Mutating a minibinder against an HTH marR-type domain-containing protein

The target was an HTH marR-type domain-containing protein.

Target sequence: MLPSQCLCTNLRRAARGVSRFYDGALDGFGINVAQYSLLSNLQRLDQPSISSLAEAMGLDRSTLGRNLRVLEGEGLVRLAEGEDQRNRIVQLTEEGRLRLAAALPAWEAAQQRLIDRLGVEKRETLLALLNELA

Starting minibinder sequence: SRNLRIVSRLEAVLALFREIGDKPLRNLVTRARTIRIAVEGDPGGELDELIRRTFLSHIEAIRSYAERLARERGIDTAEARRALDAIEREVQ

This is the structural model for those sequences.
Amino acid sequence: MLPSQCLCTNLRRAARGVSRFYDGALDGFGINVAQYSLLSNLQRLDQPSISSLAEAMGLDRSTLGRNLRVLEGEGLVRLAEGEDQRNRIVQLTEEGRLRLAAALPAWEAAQQRLIDRLGVEKRETLLALLNELA
Amino acid sequence: SRNLRIVSRLEAVLALFREIGDKPLRNLVTRARTIRIAVEGDPGGELDELIRRTFLSHIEAIRSYAERLARERGIDTAEARRALDAIEREVQ
Repeated sequence: MLPSQCLCTNLRRAARGVSRFYDGALDGFGINVAQYSLLSNLQRLDQPSISSLAEAMGLDRSTLGRNLRVLEGEGLVRLAEGEDQRNRIVQLTEEGRLRLAAALPAWEAAQQRLIDRLGVEKRETLLALLNELA
Repeated sequence: SRNLRIVSRLEAVLALFREIGDKPLRNLVTRARTIRIAVEGDPGGELDELIRRTFLSHIEAIRSYAERLARERGIDTAEARRALDAIEREVQ
């Protein structure tokens, strides 16, 4: 089958393939790469509001809300009341922090394997191009 | 190791509810498995305090599950509750 010339189609295909690669590396930890990313951002931002977390991740609020409900149901995050209901604070639970710490070496190994596969020059070029398209 | 013994005891408590097999139980089992992975991946004990707090949180979640089963389904959970109390004492 001839490859599509559509940039959107190619980017979506690549994202699915890369996601499957990371998901495989994370399988033993009961989270996928999207969930890992969400937990990692929560740790970095340290109890952000839902609005701040959505902005940092480039997600609309409804998509983030659904993702948070899944993680809350699994005991990895909790939503605490802020000063008003629209400014709820998102927290990692102890289970969430432990899961993230336990998964980190596997995530780093997956990251390094992709870097090795691409080489430093191609990785830097790819990131620059993706940043231009964002 | 002590942490490996503790996670094994928590797994044994969860095994008492094996035949129920509902989604809350499966979640608790998954949480025990990930704690085991974290314990096995931390031979230097760098995560000992986080693991300790996570054990306590997991114990409370199992206790709540057992209490709900006793209240809603009349299941005898005394063995599980006694085991959880003993595990909690060791963790603390």

All structures here were models, and each effect on binding was predicted from them rather than measured.

Variant 1. T54R, in helix 3 of the binder, was predicted to be harmful relative to the starting design, which served as the reference. Thr54 had rested against target Leu98, whereas the arginine variant could not be placed reliably on the target. A long, charged side chain was probably a poor partner for that leucine, and the mutation was dropped.

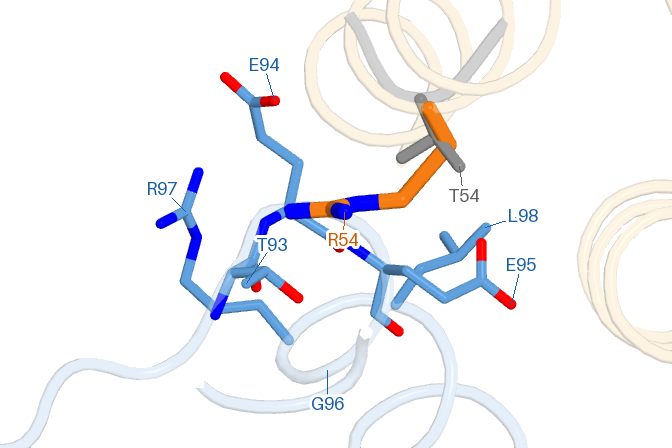
T54R overlaid on the reference pose near target Glu94, Arg97 and Leu98, with the old side chain in gray, the new one in orange and target residues in blue. Here and below, any dashes link polar atoms that lie close in one sampled model; the text follows the consensus of the predictions, so the two can differ.

Variant 2. R73E, farther along helix 3, was predicted to be neutral. Neither arginine nor glutamate made a consistent contact with the target from this position, which may be why even a charge reversal made little difference. The reference kept Arg73.

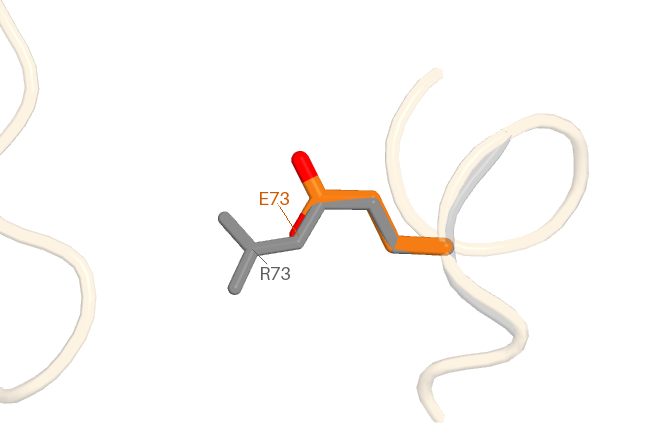
R73E, with the old binder overlaid on the new pose and no target residue close enough to draw.

Variant 3. With N27Y in helix 2, predicted affinity decreased. Binder Asn27 had only grazed target Glu74, and with tyrosine the binding mode became uncertain. So marginal a contact did not explain the loss, and the starting design remained the reference.

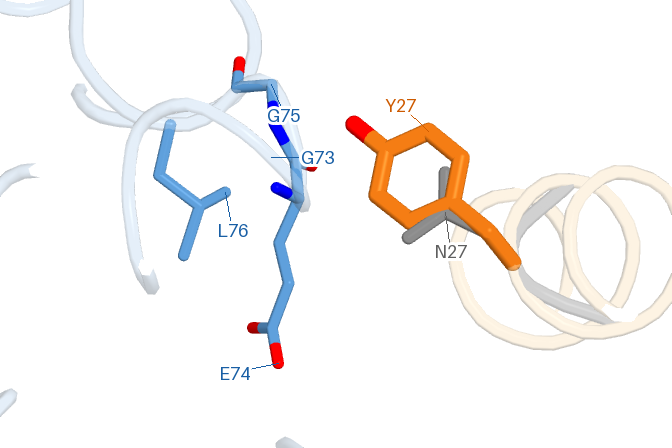
N27Y overlaid on the reference pose, beside target Gly73, Glu74, Gly75 and Leu76.

Variant 4. L50F, in helix 3, was predicted to destabilize the complex. Binder Leu50 had nestled against target Glu94, Arg97 and Leu98, a site where even the charged residues offered aliphatic stems to pack against. The phenylalanine variant had no well-defined pose, suggesting that a rigid ring fitted this surface less well than a branched chain. Leu50 stayed.

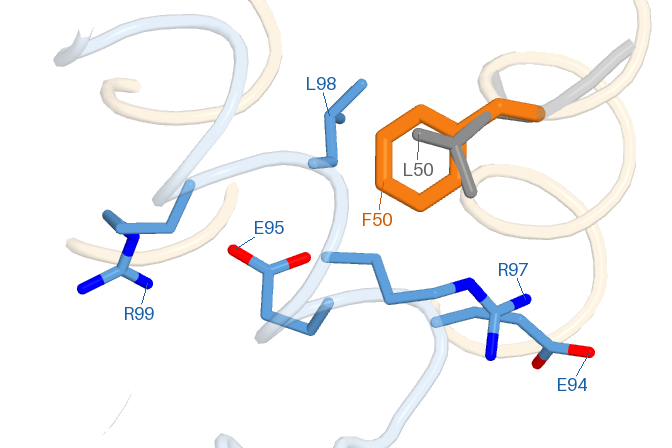
L50F overlaid on the reference pose, with target Glu94, Arg97 and Leu98.

Variant 5. Combining T34D in helix 2 with L50N gave a poorer predicted binder. Binder Thr34 had touched target Phe29 and Arg99 and hydrogen-bonded to the latter, while Leu50 had covered the neighboring patch around target Leu98. Aspartate could in principle pair with the arginine, but no dependable pose emerged. Making two packing positions more polar was the likely cost, though their shares could not be separated, and neither mutation was kept.

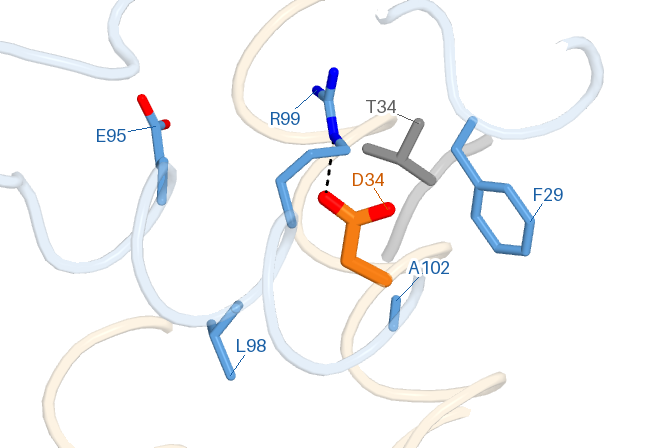
T34D among target Phe29, Leu98, Arg99 and Ala102.

Variant 6. I51V and T54M, both in helix 3, were together predicted to be deleterious and were discarded. Both original residues had met target Leu98, Ile51 only lightly, and the double mutant's position on the target was unresolved. Methionine usually suits a leucine partner, so shape may have mattered more than hydrophobicity, although either mutation could have been responsible.

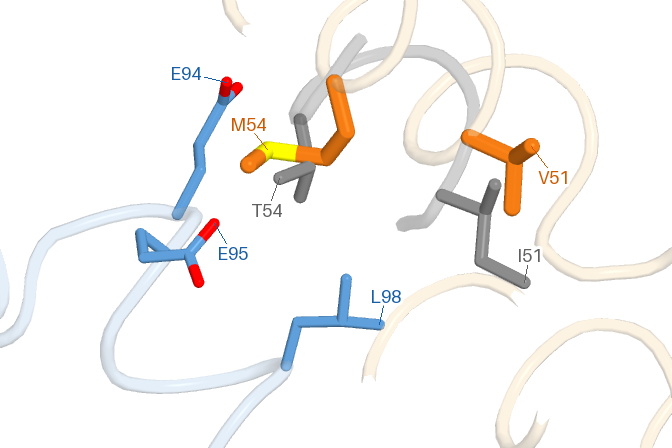
T54M and I51V near target Glu94, Glu95 and Leu98.

Variant 7. R31K, in helix 2, decreased predicted affinity. Binder Arg31 had lain against target Glu95, and the lysine variant did not settle into a clear pose despite keeping the positive charge. Arginine's reach or its flat guanidinium group may have been what mattered, and it was retained.

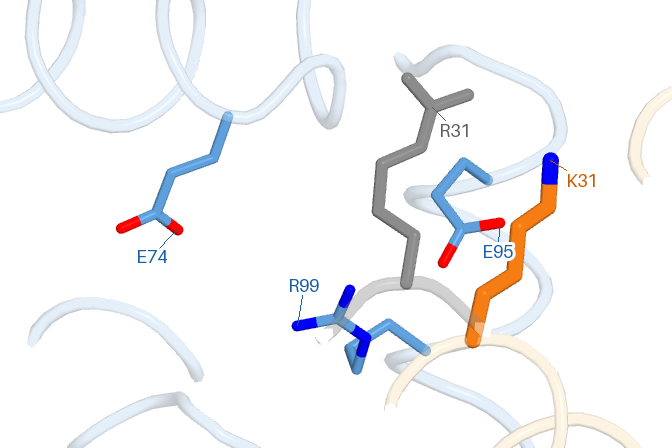
R31K with target Glu74, Glu95 and Arg99.

Variant 8. L50Y was predicted to be harmful, leaving the reference unchanged. Leucine's fit against target Glu94, Arg97 and Leu98 gave way to an ill-defined complex. Since phenylalanine had behaved the same way, the aromatic bulk was a likelier cause than the hydroxyl group.

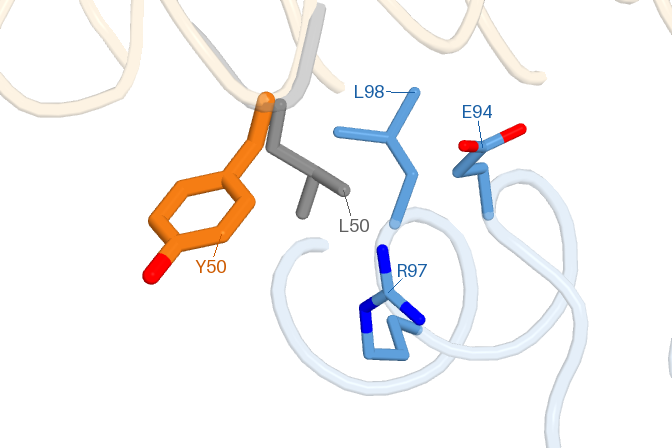
L50Y overlaid on the reference pose, next to target Glu94, Arg97 and Leu98.

Variant 9. T54F produced a poorer predicted binder and was not adopted. A phenyl ring offered more nonpolar surface than threonine had presented to target Leu98, yet the modeling yielded no trustworthy arrangement. Taken with the arginine and methionine variants, this pointed to limited room at binder position 54.

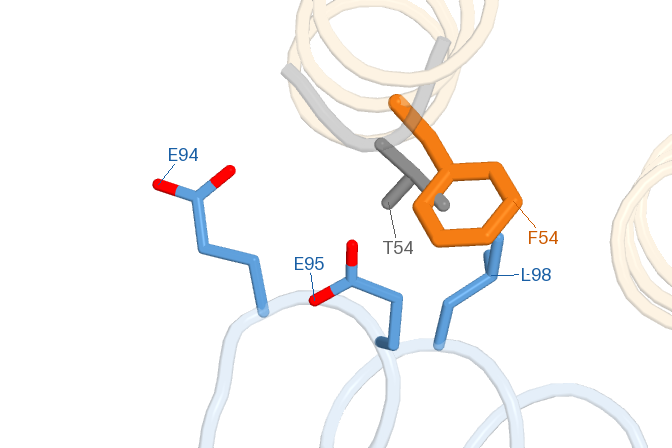
T54F beside target Glu94, Glu95 and Leu98.

Variant 10. R33Q in helix 2, paired with T54W, was predicted to destabilize the complex. Binder Arg33 had hydrogen-bonded to the backbone of Gly28 in a target loop, which the shorter glutamine might not reach, and tryptophan may have crowded target Leu98. The pose was too uncertain to confirm either idea, and both mutations were dropped.

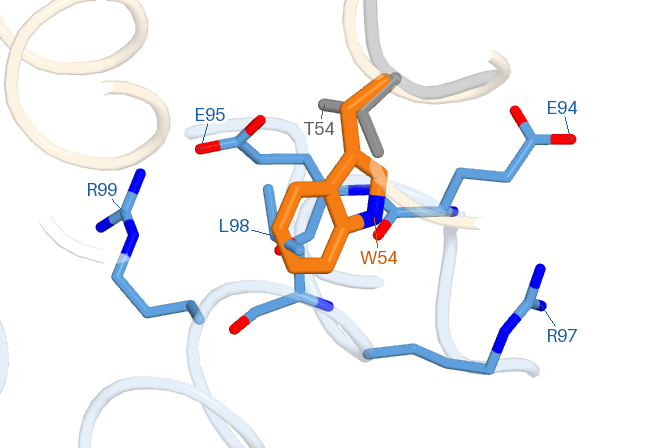
T54W overlaid on the reference pose, near target Glu94, Glu95, Arg97 and Leu98.

Variant 11. I51M was predicted to be deleterious. Binder Ile51 had just brushed target Leu98, and the methionine variant lacked a convincing binding mode. That slight contact offered little explanation, though the isoleucine might have helped to hold the binder's own helices in place. The starting design was still the reference.

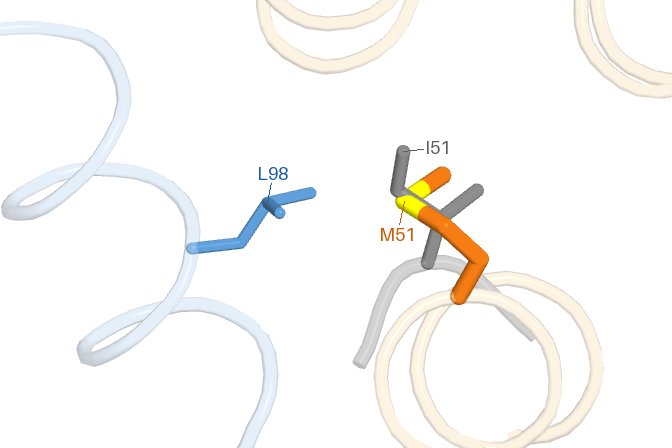
I51M overlaid on the reference pose, with target Leu98.

Variant 12. With T30L and T34I, a turn apart on helix 2, predicted affinity increased greatly. Binder Thr30 had made no lasting contact, whereas Leu30 reached target Phe29. Ile34 gave up threonine's hydrogen bond to target Arg99 but still lay against Phe29 and Arg99, and it now met Leu98 as well. A more continuous hydrophobic surface spanning the target's loop and helix apparently outweighed the lost bond. Neither mutation was tested alone, so the credit belonged to the pair, and this variant became the reference.

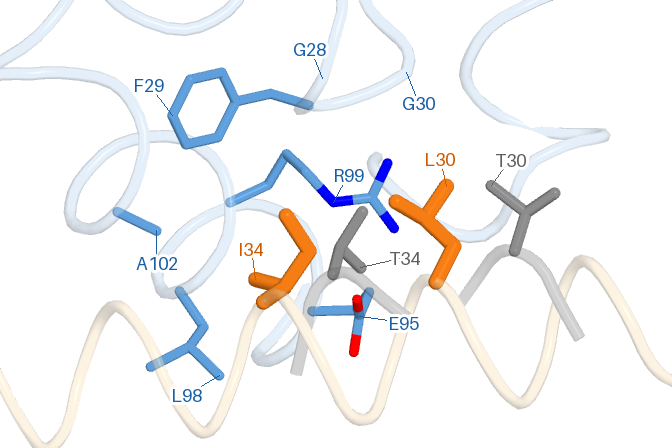
T34I and T30L with target Phe29, Leu98, Arg99 and Ala102.

Variant 13. I34K with L50V made a far poorer predicted binder than the new reference, and neither was carried forward. Binder Ile34 had bridged target Phe29, Leu98 and Arg99, and Leu50 had spanned target Glu94, Arg97 and Leu98, but the mutant could not be positioned with any certainty. Lysine brought a positive charge to a hydrophobic site beside an arginine, while valine shortened the reach at position 50. Either could plausibly have contributed.

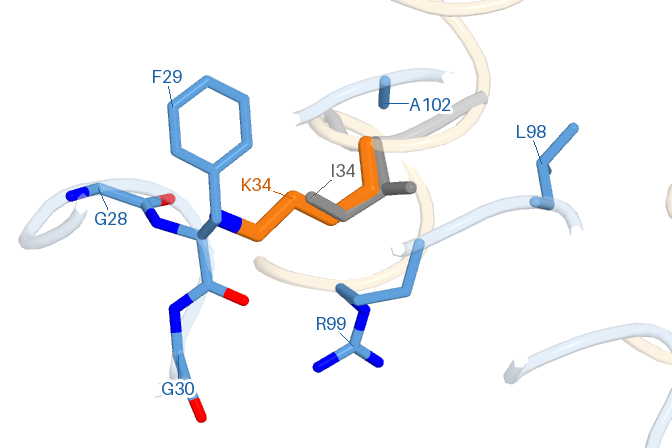
I34K overlaid on the reference pose, among target Phe29, Leu98, Arg99 and Ala102.

Variant 14. T54A together with I87L, in helix 4, was predicted to be harmful, and the pair was set aside. Ala54 only skimmed target Leu98, where threonine had packed, and binder Leu50 also lost its contact with target Glu94. Binder position 87 had no persistent contact with either side chain, making the truncation at 54 the likelier cause.

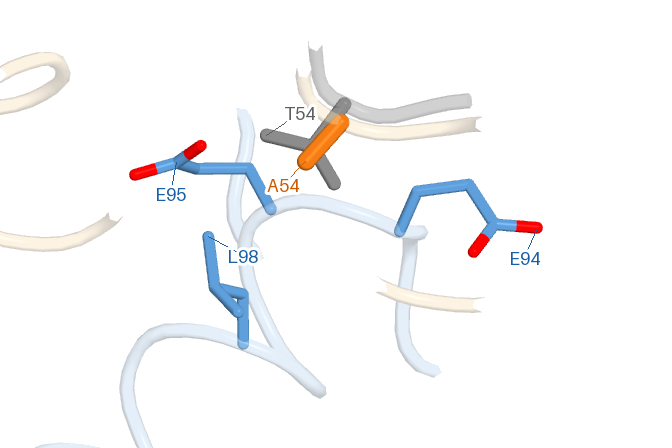
T54A in the double mutant, near target Glu94, Glu95 and Leu98.

Variant 15. T54A alone also decreased predicted affinity. Packing against target Leu98 again dwindled to a light touch, and the loss did not require I87L. With alanine and the larger replacements all disfavored, threonine seemed well matched in size to the gap, and it remained in the reference.

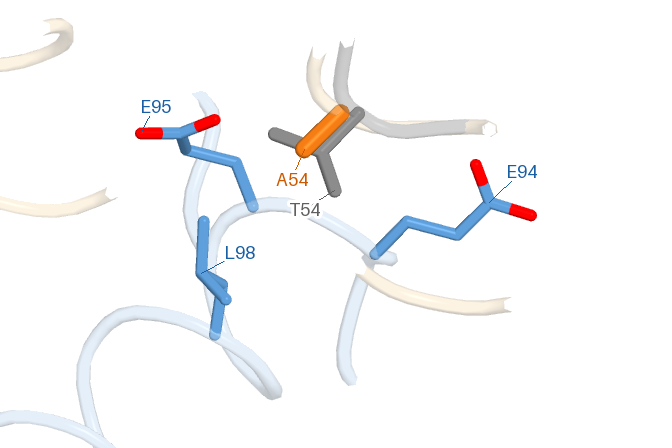
T54A as a single mutation, with target Glu94, Glu95 and Leu98.

Variant 16. L30I and L50Y were jointly predicted to destabilize the complex severely. Binder Leu30 had leaned on target Phe29 and Leu50 on the patch around target Leu98, but the double mutant found no reliable pose. L50Y had already been unfavorable alone in the starting design, so this result could not show whether isoleucine was tolerated at position 30. Both leucines stayed.

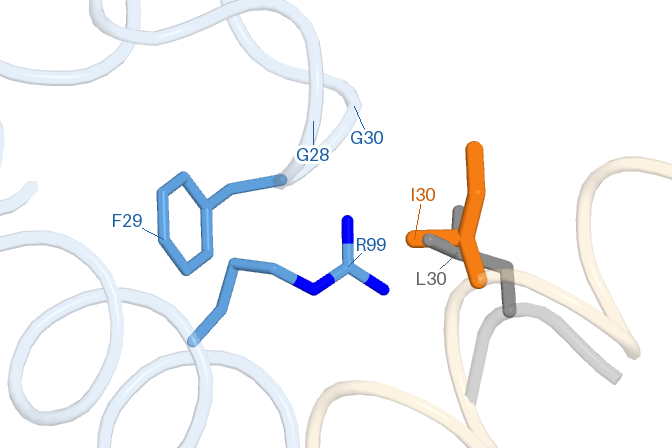
L30I beside target Gly28, Phe29, Gly30 and Arg99.

Variant 17. F55M, in helix 3, was predicted to be beneficial. Neither Phe55 nor Met55 of the binder engaged the target consistently, so direct contacts did not account for the gain. A more flexible side chain next to Thr54 might have adjusted the packing behind the binding face, but that was conjecture. The mutation was carried into the reference.

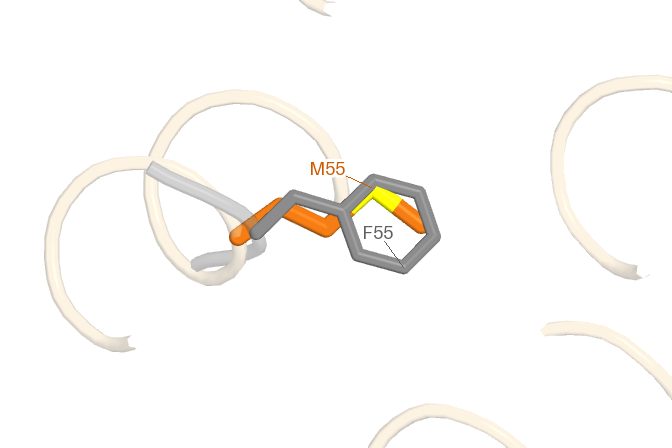
F55M, with no target residue near enough to be drawn.

The best design was variant 17, which carried T30L, T34I and F55M. It was a far better predicted binder than the starting design, and its interface was modeled with confidence.

Final sequence: SRNLRIVSRLEAVLALFREIGDKPLRNLVLRARIIRIAVEGDPGGELDELIRRTMLSHIEAIRSYAERLARERGIDTAEARRALDAIEREVQ

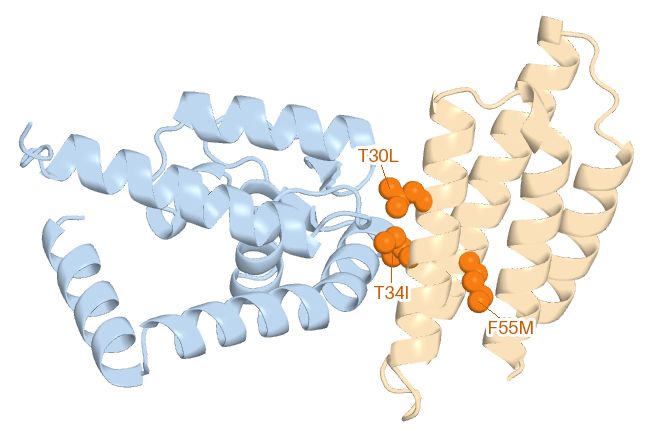
The whole final complex, with the target in pale blue, the binder in pale orange and the side chains that differ from the start as orange spheres.

For this target, the predictions favored aliphatic side chains gathered around Phe29 in its loop and Leu98 in its adjacent helix. On binder helix 2, Ile34 touched both of these and target Arg99, Ile35 and Ala38 met Leu98, and Ile37 covered target Phe29 and Ala102. Binder Leu30, first seen against Phe29, lay against Arg99 in the final model. From helix 3, Leu50 contacted target Glu94, Arg97 and Leu98, with Thr54 also closing on Leu98. Binder Arg31 formed a salt bridge with target Glu95, while the starting polar contacts from binder Arg33 to target Gly28 and from binder Arg53 to target Glu94 were no longer evident.

The preferred binder therefore had leucine and isoleucine as a pair at 30 and 34, arginine rather than lysine at 31, leucine at 50, a compact threonine at 54 and, without direct contact, methionine at 55. The predictions argued against aromatic rings at 50, against either enlarging or trimming Thr54, and against N27Y and I51M at the fringe. Charged residues at 34 and shorter ones at 50 also looked unfavorable, although those changes were only ever tested together.